Interviewer: The target is ribosomal silencing factor RsfS from Chloroflexota: MEVSTLEPVELARIIVDLASDKKGEDIVLMDMRPVSPMADFFVIVSGTSGRQLKAIIDHIGQEVKETHHIRPWRVEGEPNNGWVLIDFGDVVVHVFLPEKRAYYDLEGLWREAPVMVRMQ

The starting minibinder is: MDLKEFLEELRKSDLEEIMKKIKENSDEPKIEKVEFGMKKTKDGKVKVAYMIRFYDGDGSLLFLKIFEYENEKEAEEKIEEFKKFIEELQ

Computed backbone of the complex, before any changes:
């Protein structure tokens, strides 16, 4: 069994690219380290339907597992409810429908977190 | 009640119910970390995010709940109440 040595920031950047591969919109990478002990990075992405959210989630999970041998600690939520959280520990991925993203407004709640990537 | 079911119940609860359910189940899952986010909204109200890492001895789960309060003073009072509650658990 191969032990992964991928740094959290590298994992987060890979996840941004994978979300983009499945046409995820408004992709944001937040550096949470200065503002929260809960994670090093948040990756936030929007999709247009539960079906697209599932496609994004599955793509991230499959590619990270196959290429880097990393599995999430937990996947919470359901695509059709508009928010899924993929918890890799140091990196937490939030996959939203737009209405739920606007409601939670994680970027506004931790607005002092540096934004390292913003991709439309 | 398993961890997933517990967290689903917390998700449906107001803050007082959340504190009660956590206290009733304080042996497992344990609270490992708590963090708060705060934002004023355009209508002068205040959103507060309660972000909690739970551990059940085997794994970790991130729980996030948002409440809206009428003003910053109320929000700060609720945050301090929750912090005191967490301190009393530990």
């Amino acid at each position: 069994m191969e032990v992964s040595t991928l740094e959290p920031v590298e994992l987060a950047r890979i996840i941004v690219d994978l979300a983009s591969d499945k046409k995820g919109e408004d992709i944001v990478l937040m550096d949470m380290r200065p503002v929260s002990p809960m994670a090093d990075f948040f990756v936030i992405v929007s999709g247009t339907s539960g079906r697209q959210l599932k496609a994004i989630i599955d793509h991230i999970g499959q590619e990270v597992k196959e290429t880097h041998h990393i599995r999430p600690w937990r996947v919470e939520g359901e695509p059709n409810n508009g928010w899924v959280l993929i918890d890799f520990g140091d990196v937490v991925v939030h996959v939203f429908l737009p209405e739920k993203r606007a409601y939670y407004d994680l970027e506004g709640l931790w607005r002092e977190a540096p934004v390292m990537v913003r991709m439309q | 009640m398993d961890l997933k079911e517990f967290l689903e119940e917390l998700r449906k609860s107001d803050l007082e119910e959340i504190m009660k359910k956590i206290k009733e189940n304080s042996d497992e899952p344990k609270i490992e970390k708590v963090e708060f986010g705060m934002k004023k909204t355009k209508d002068g109200k205040v959103k507060v995010a309660y972000m909690i890492r739970f551990y059940d001895g085997d794994g970790s789960l991130l729980f996030l709940k948002i409440f809206e309060y009428e003003n910053e003073k109320e929000a700060e009072e609720k945050i301090e109440e929750f912090k005191k509650f967490i301190e009393e658990l530990q």

Designer: Every structure and binding outcome here comes from computation, not experiment.

Interviewer: What does K47L do in the binder's second strand?

Designer: Computed binding goes up. Lysine's hydrogen bond to the backbone of target Y103 gives way to leucine packing against that residue, which plausibly suits an aromatic neighbour. Binder E68 also gains a hydrogen bond to Y103, and binder I66 meets target W83. This becomes the template.

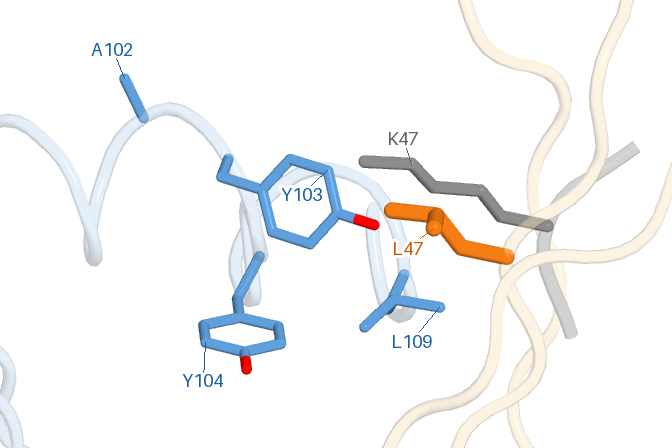
K47L beside target Y103 and Y104, with the old side chain gray, the new one orange and target residues blue. Dashes in these pictures mark polar contacts in a single prediction; the text goes by what most predictions agree on, which may be fewer bonds.

Interviewer: And S60N, in the third strand?

Designer: Predicted binding holds steady. Serine only grazes target W73 and D87, while asparagine rests against W73 without evident benefit. The template keeps serine.

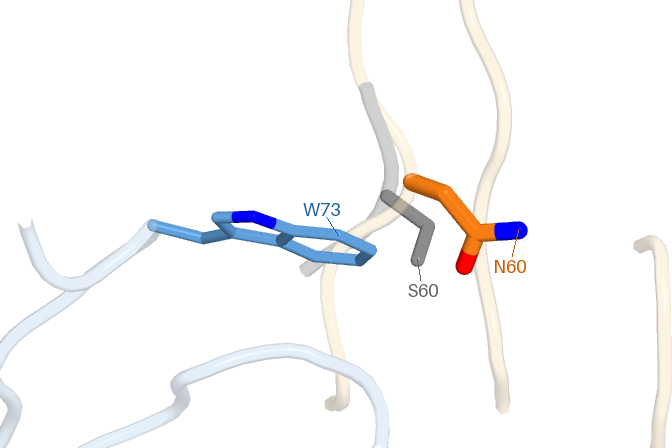
S60N beside target W73.

Interviewer: What about I66V, further along that strand?

Designer: The modelled interaction is about the same. Both side chains reach target W83 and Y104, so isoleucine's extra carbon seems dispensable. The template stands.

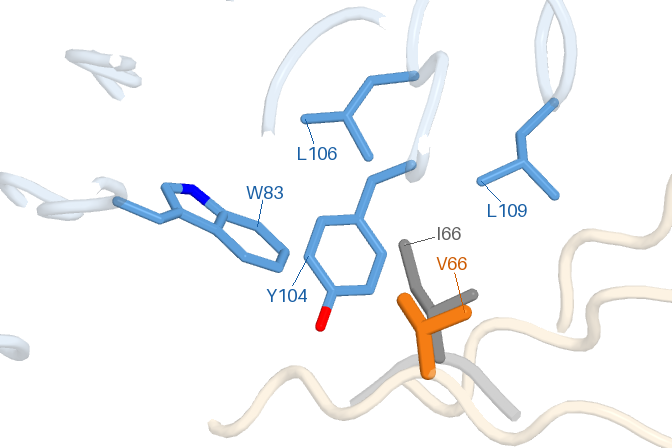
I66V with target W83, Y104, L106 and L109.

Interviewer: How does K33F fare in the first strand?

Designer: Computed binding stays level, so lysine remains. Phenylalanine still touches target M38, but replaces a hydrogen bond to the backbone of target P37 with packing, perhaps an even trade.

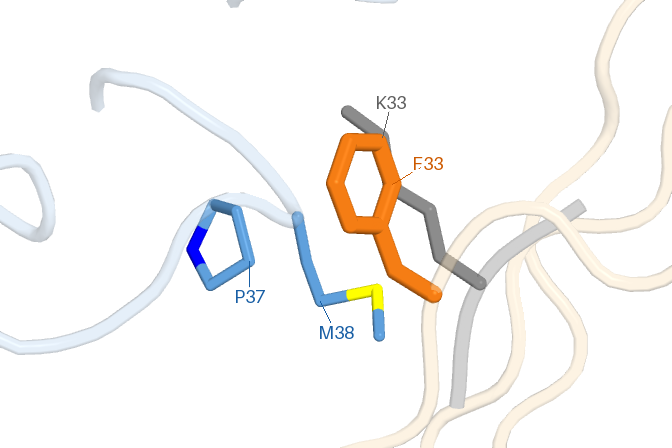
K33F beside target P37 and M38.

Interviewer: And nearby E35R?

Designer: It is predicted to bind worse and is dropped. Glutamate lies against target P37 and M38. Arginine keeps M38 and hydrogen-bonds to the backbone of target V35, but loses P37. A long, positive side chain may fit this loop poorly.

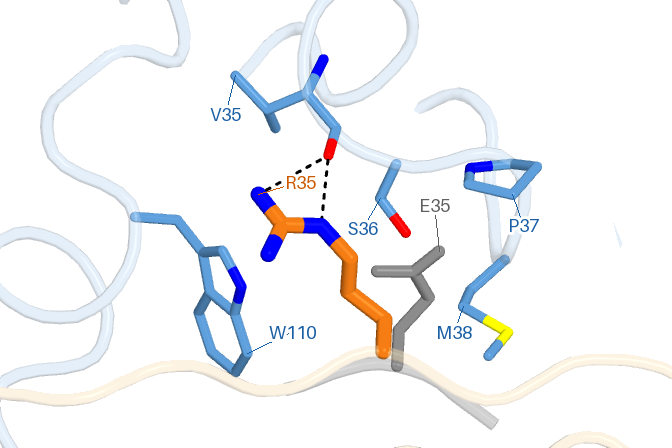
E35R with target V35, S36, P37 and M38.

Interviewer: What happens with L64Y in the third strand?

Designer: The modelled interaction gets weaker. Leucine contacts target W83 and L85. Tyrosine also reaches target H94 and L106 and hydrogen-bonds to target W110, but binder A49 loses its contact with W110. Accommodating tyrosine may disturb the surrounding fit, and leucine stays.

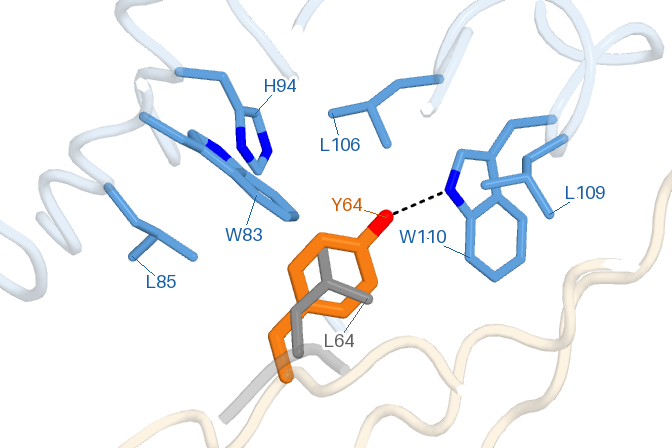
L64Y among target W83, L85, H94, L106 and W110.

Interviewer: What about K39A in the first strand?

Designer: There is no clear predicted change. The salt bridge to target D105 disappears, while alanine touches target G108 and keeps the contact with L109. That charge pair appears nonessential, though the template retains it.

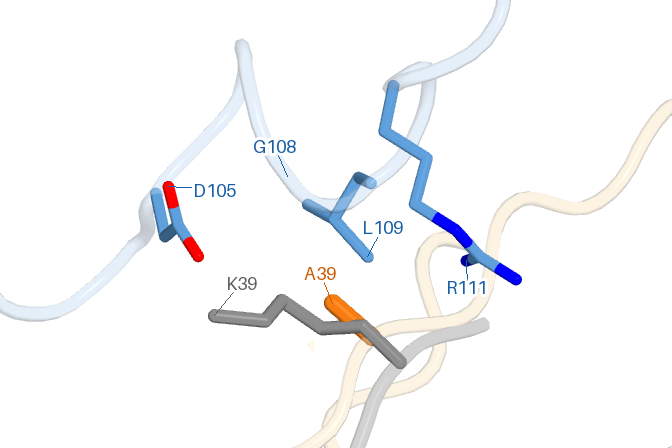
K39A near target D105, G108 and L109.

Interviewer: And I66W?

Designer: That is a predicted loss, so isoleucine stays. On the target, tryptophan keeps Y104 and exchanges W83 for L106 and L109. Binder A49 also loses target L109 and W110, suggesting that the large ring pushes neighbouring surfaces apart.

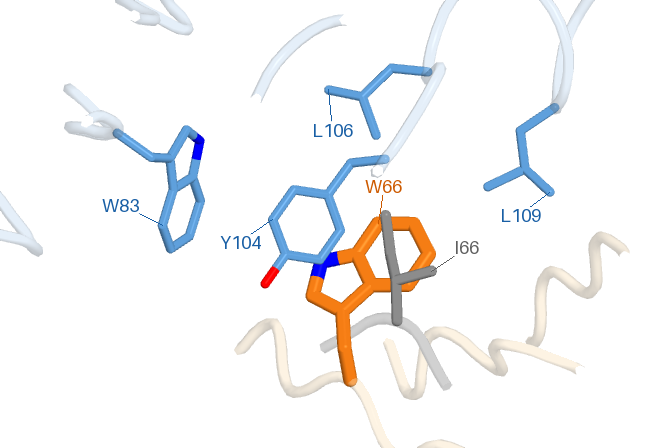
I66W with target W83, Y104, L106 and L109.

Interviewer: What does R11Q do in the binder's first helix?

Designer: It is predicted to bind far more tightly and joins the template. Arginine forms a salt bridge with target E76, whereas neutral glutamine simply lies against it. These contacts do not explain so large a gain.

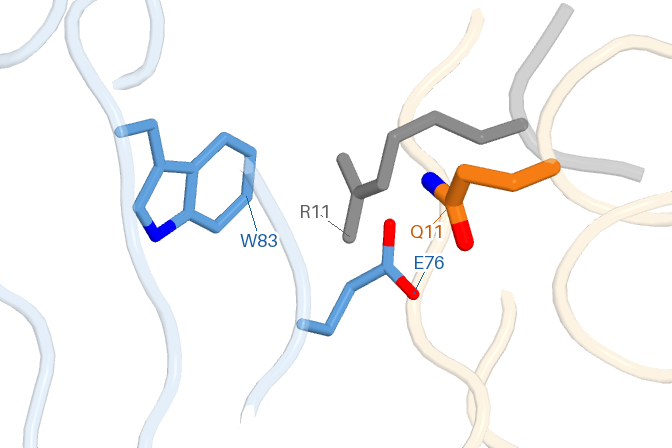
R11Q beside target E76 and W83.

Interviewer: How about E35D+G37A in the first strand?

Designer: The modelled interaction gets stronger, and both substitutions carry forward. The shorter aspartate keeps target P37 and M38 and adds a hydrogen bond to target S36. Alanine's methyl group settles against target L109 and W110, which glycine scarcely reaches. Binder R53 also gains packing with target G89. Either substitution, or both, could be responsible.

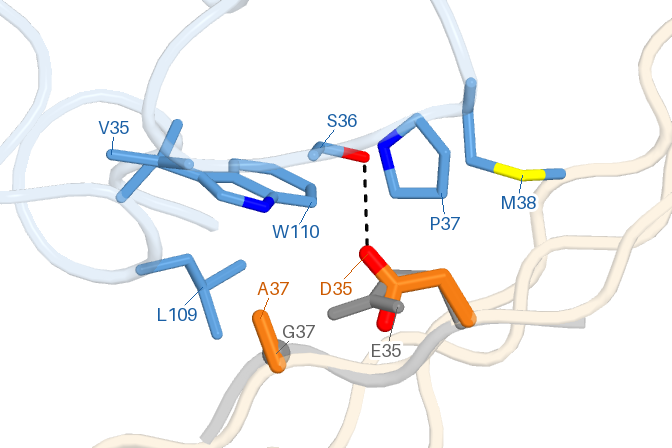
E35D+G37A with target S36, P37, M38, L109 and W110.

Interviewer: What does L64Y do on this template?

Designer: Computed binding goes down again, and leucine remains. Tyrosine makes the same contacts as before, plus target F42. However, binder A49 again loses target W110, and binder L62 loses its backbone hydrogen bond to target R74. The disruption seems to outweigh the additions.

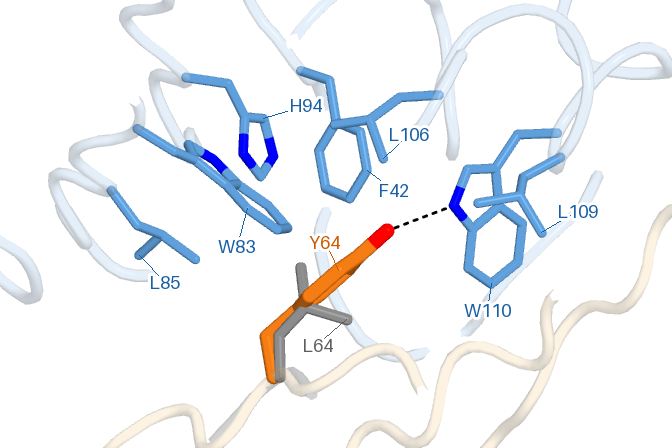
L64Y among target F42, W83, L85, H94, L106 and W110.

Interviewer: And V34A in the first strand?

Designer: Predicted binding is essentially unchanged. Valine and alanine both only skim target M38, so little seems at stake. The template keeps valine.

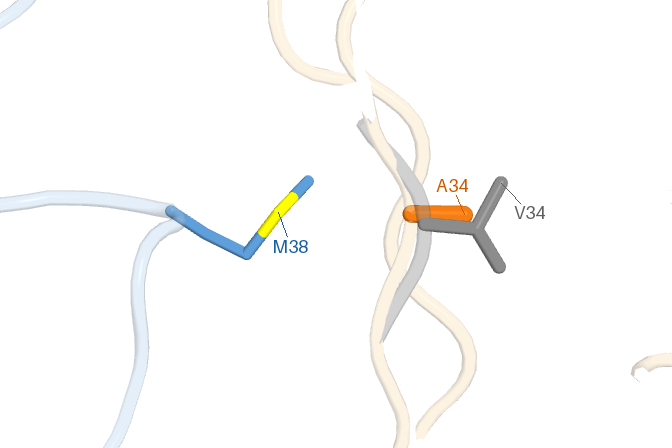
V34A near target M38.

Interviewer: What about K39L?

Designer: The modelled interaction holds level. Leucine preserves the contacts with target D105, G108 and L109 without the salt bridge. As with alanine, the charge looks optional, but the substitution is not adopted.

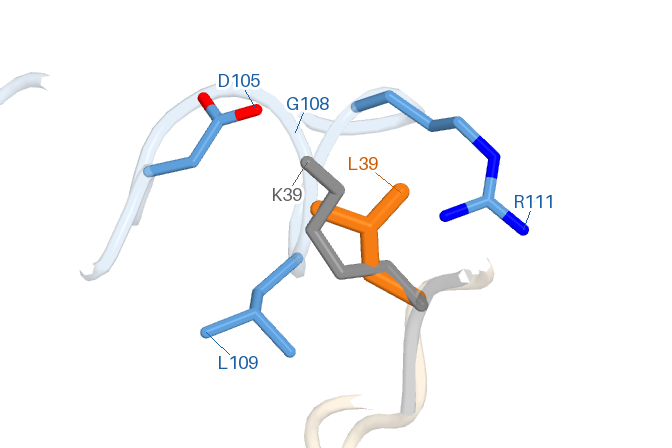
K39L near target D105, G108 and L109.

Interviewer: How does L62W fare in the third strand?

Designer: It is predicted to bind far more weakly and is discarded. Leucine sits against target V92, with backbone hydrogen bonds to target R74 and D87. Tryptophan adds target M38, F42 and L85 but loses the D87 bond, and binder R53 loses its packing with target G89. The bulky ring probably prevents the strand from seating closely.

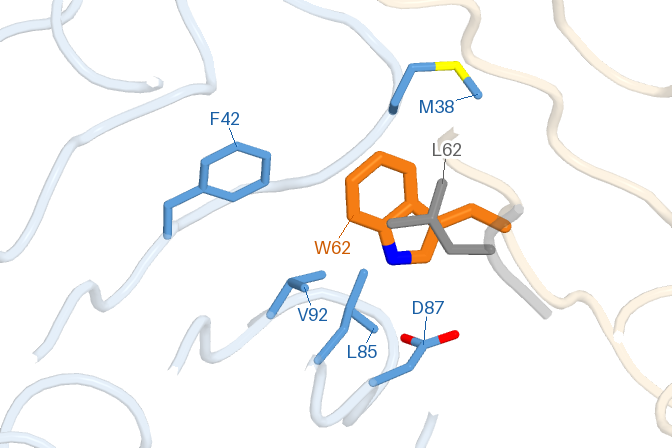
L62W among target M38, F42, L85, D87 and V92.

Interviewer: And the trial with I52V+S60P?

Designer: Computed binding is much the same, and neither is kept. Binder position 52, in the second strand, hardly reaches target M38 with either side chain. Proline leans on target W73 where serine only brushes it, much as asparagine does.

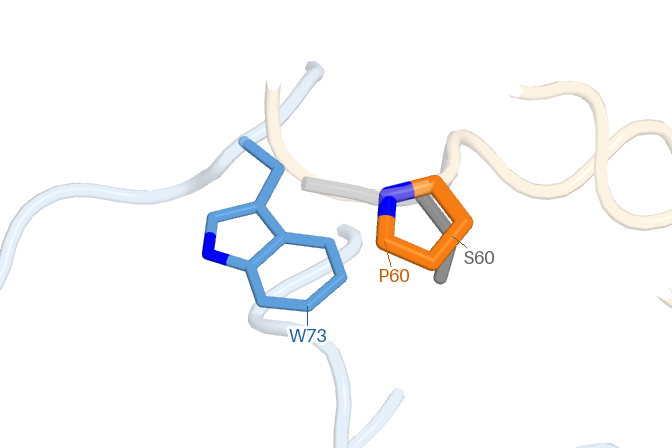
S60P beside target W73.

Interviewer: What happens with L64F?

Designer: It is predicted to bind about as well as the template, which stands. Phenylalanine adds target H94, L106 and W110 to leucine's W83 and L85. Since this ring is tolerated, tyrosine's hydroxyl is the likelier cause of its predicted losses.

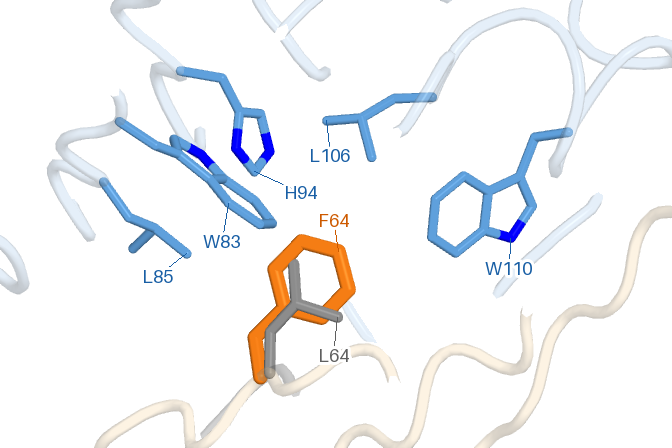
L64F among target W83, L85, H94, L106 and W110.

Interviewer: What about E8K in the first helix?

Designer: The charge reversal leaves computed binding about level. Glutamate is at the fringe of target R74 and E76, and lysine only grazes E76. Binder K4 gains a hydrogen bond to the backbone of target W73, with no evident payoff. Glutamate stays.

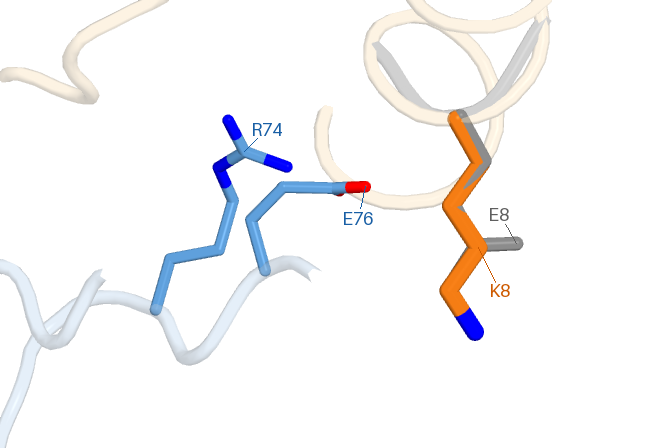
E8K near target R74 and E76.

Interviewer: And I52V alone?

Designer: It makes no appreciable predicted difference and is not kept. Both side chains have only glancing contact with target M38, so trimming a carbon probably matters little.

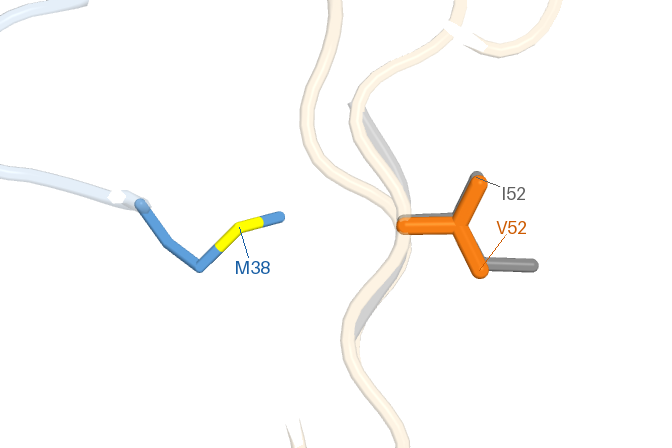
I52V near target M38.

Interviewer: Which design comes out best overall?

Designer: The one carrying R11Q+E35D+G37A+K47L, which is predicted to bind far better than the start and has a confidently modelled interface: MDLKEFLEELQKSDLEEIMKKIKENSDEPKIEKVDFAMKKTKDGKVLVAYMIRFYDGDGSLLFLKIFEYENEKEAEEKIEEFKKFIEELQ

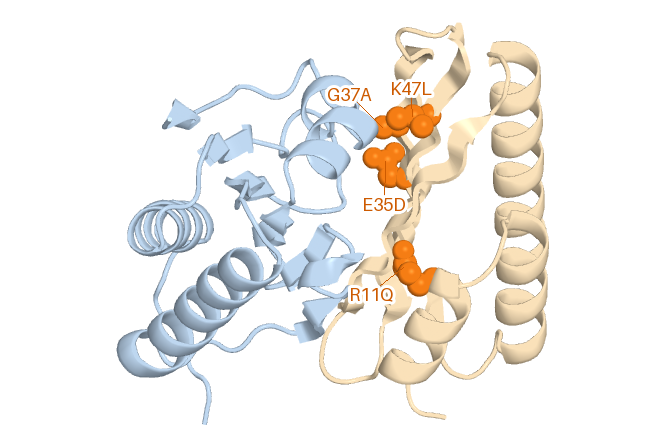
The final complex, with the target pale blue, the binder pale orange and side chains that differ from the start as orange spheres.

Interviewer: What does this target want from a binder?

Designer: The predictions favor a sheet presenting small and medium nonpolar side chains. Binder L62, L64 and I66 cover target V92, L85, W83 and Y104, while binder L47 meets target Y103 and Y104. Binder A37, A49 and M51 gather around target W110.

Polar contacts border that patch. Binder R53, never varied here, pairs with target D87 and hydrogen-bonds to the backbone of target M38 and G89. Binder K33 and D35 engage the target's S36 to M38 loop, and binder E68 bonds to target Y103.

On the binder, the predictions favor glutamine over arginine at 11, leucine over lysine at 47, and aspartate at 35 together with alanine at 37. They tolerate the substitutions tried at 8, 33, 34, 39, 52 and 60. They disfavor arginine at 35, tyrosine at 64, and tryptophan at 66 and especially 62, all of which gain new contacts at the expense of existing ones.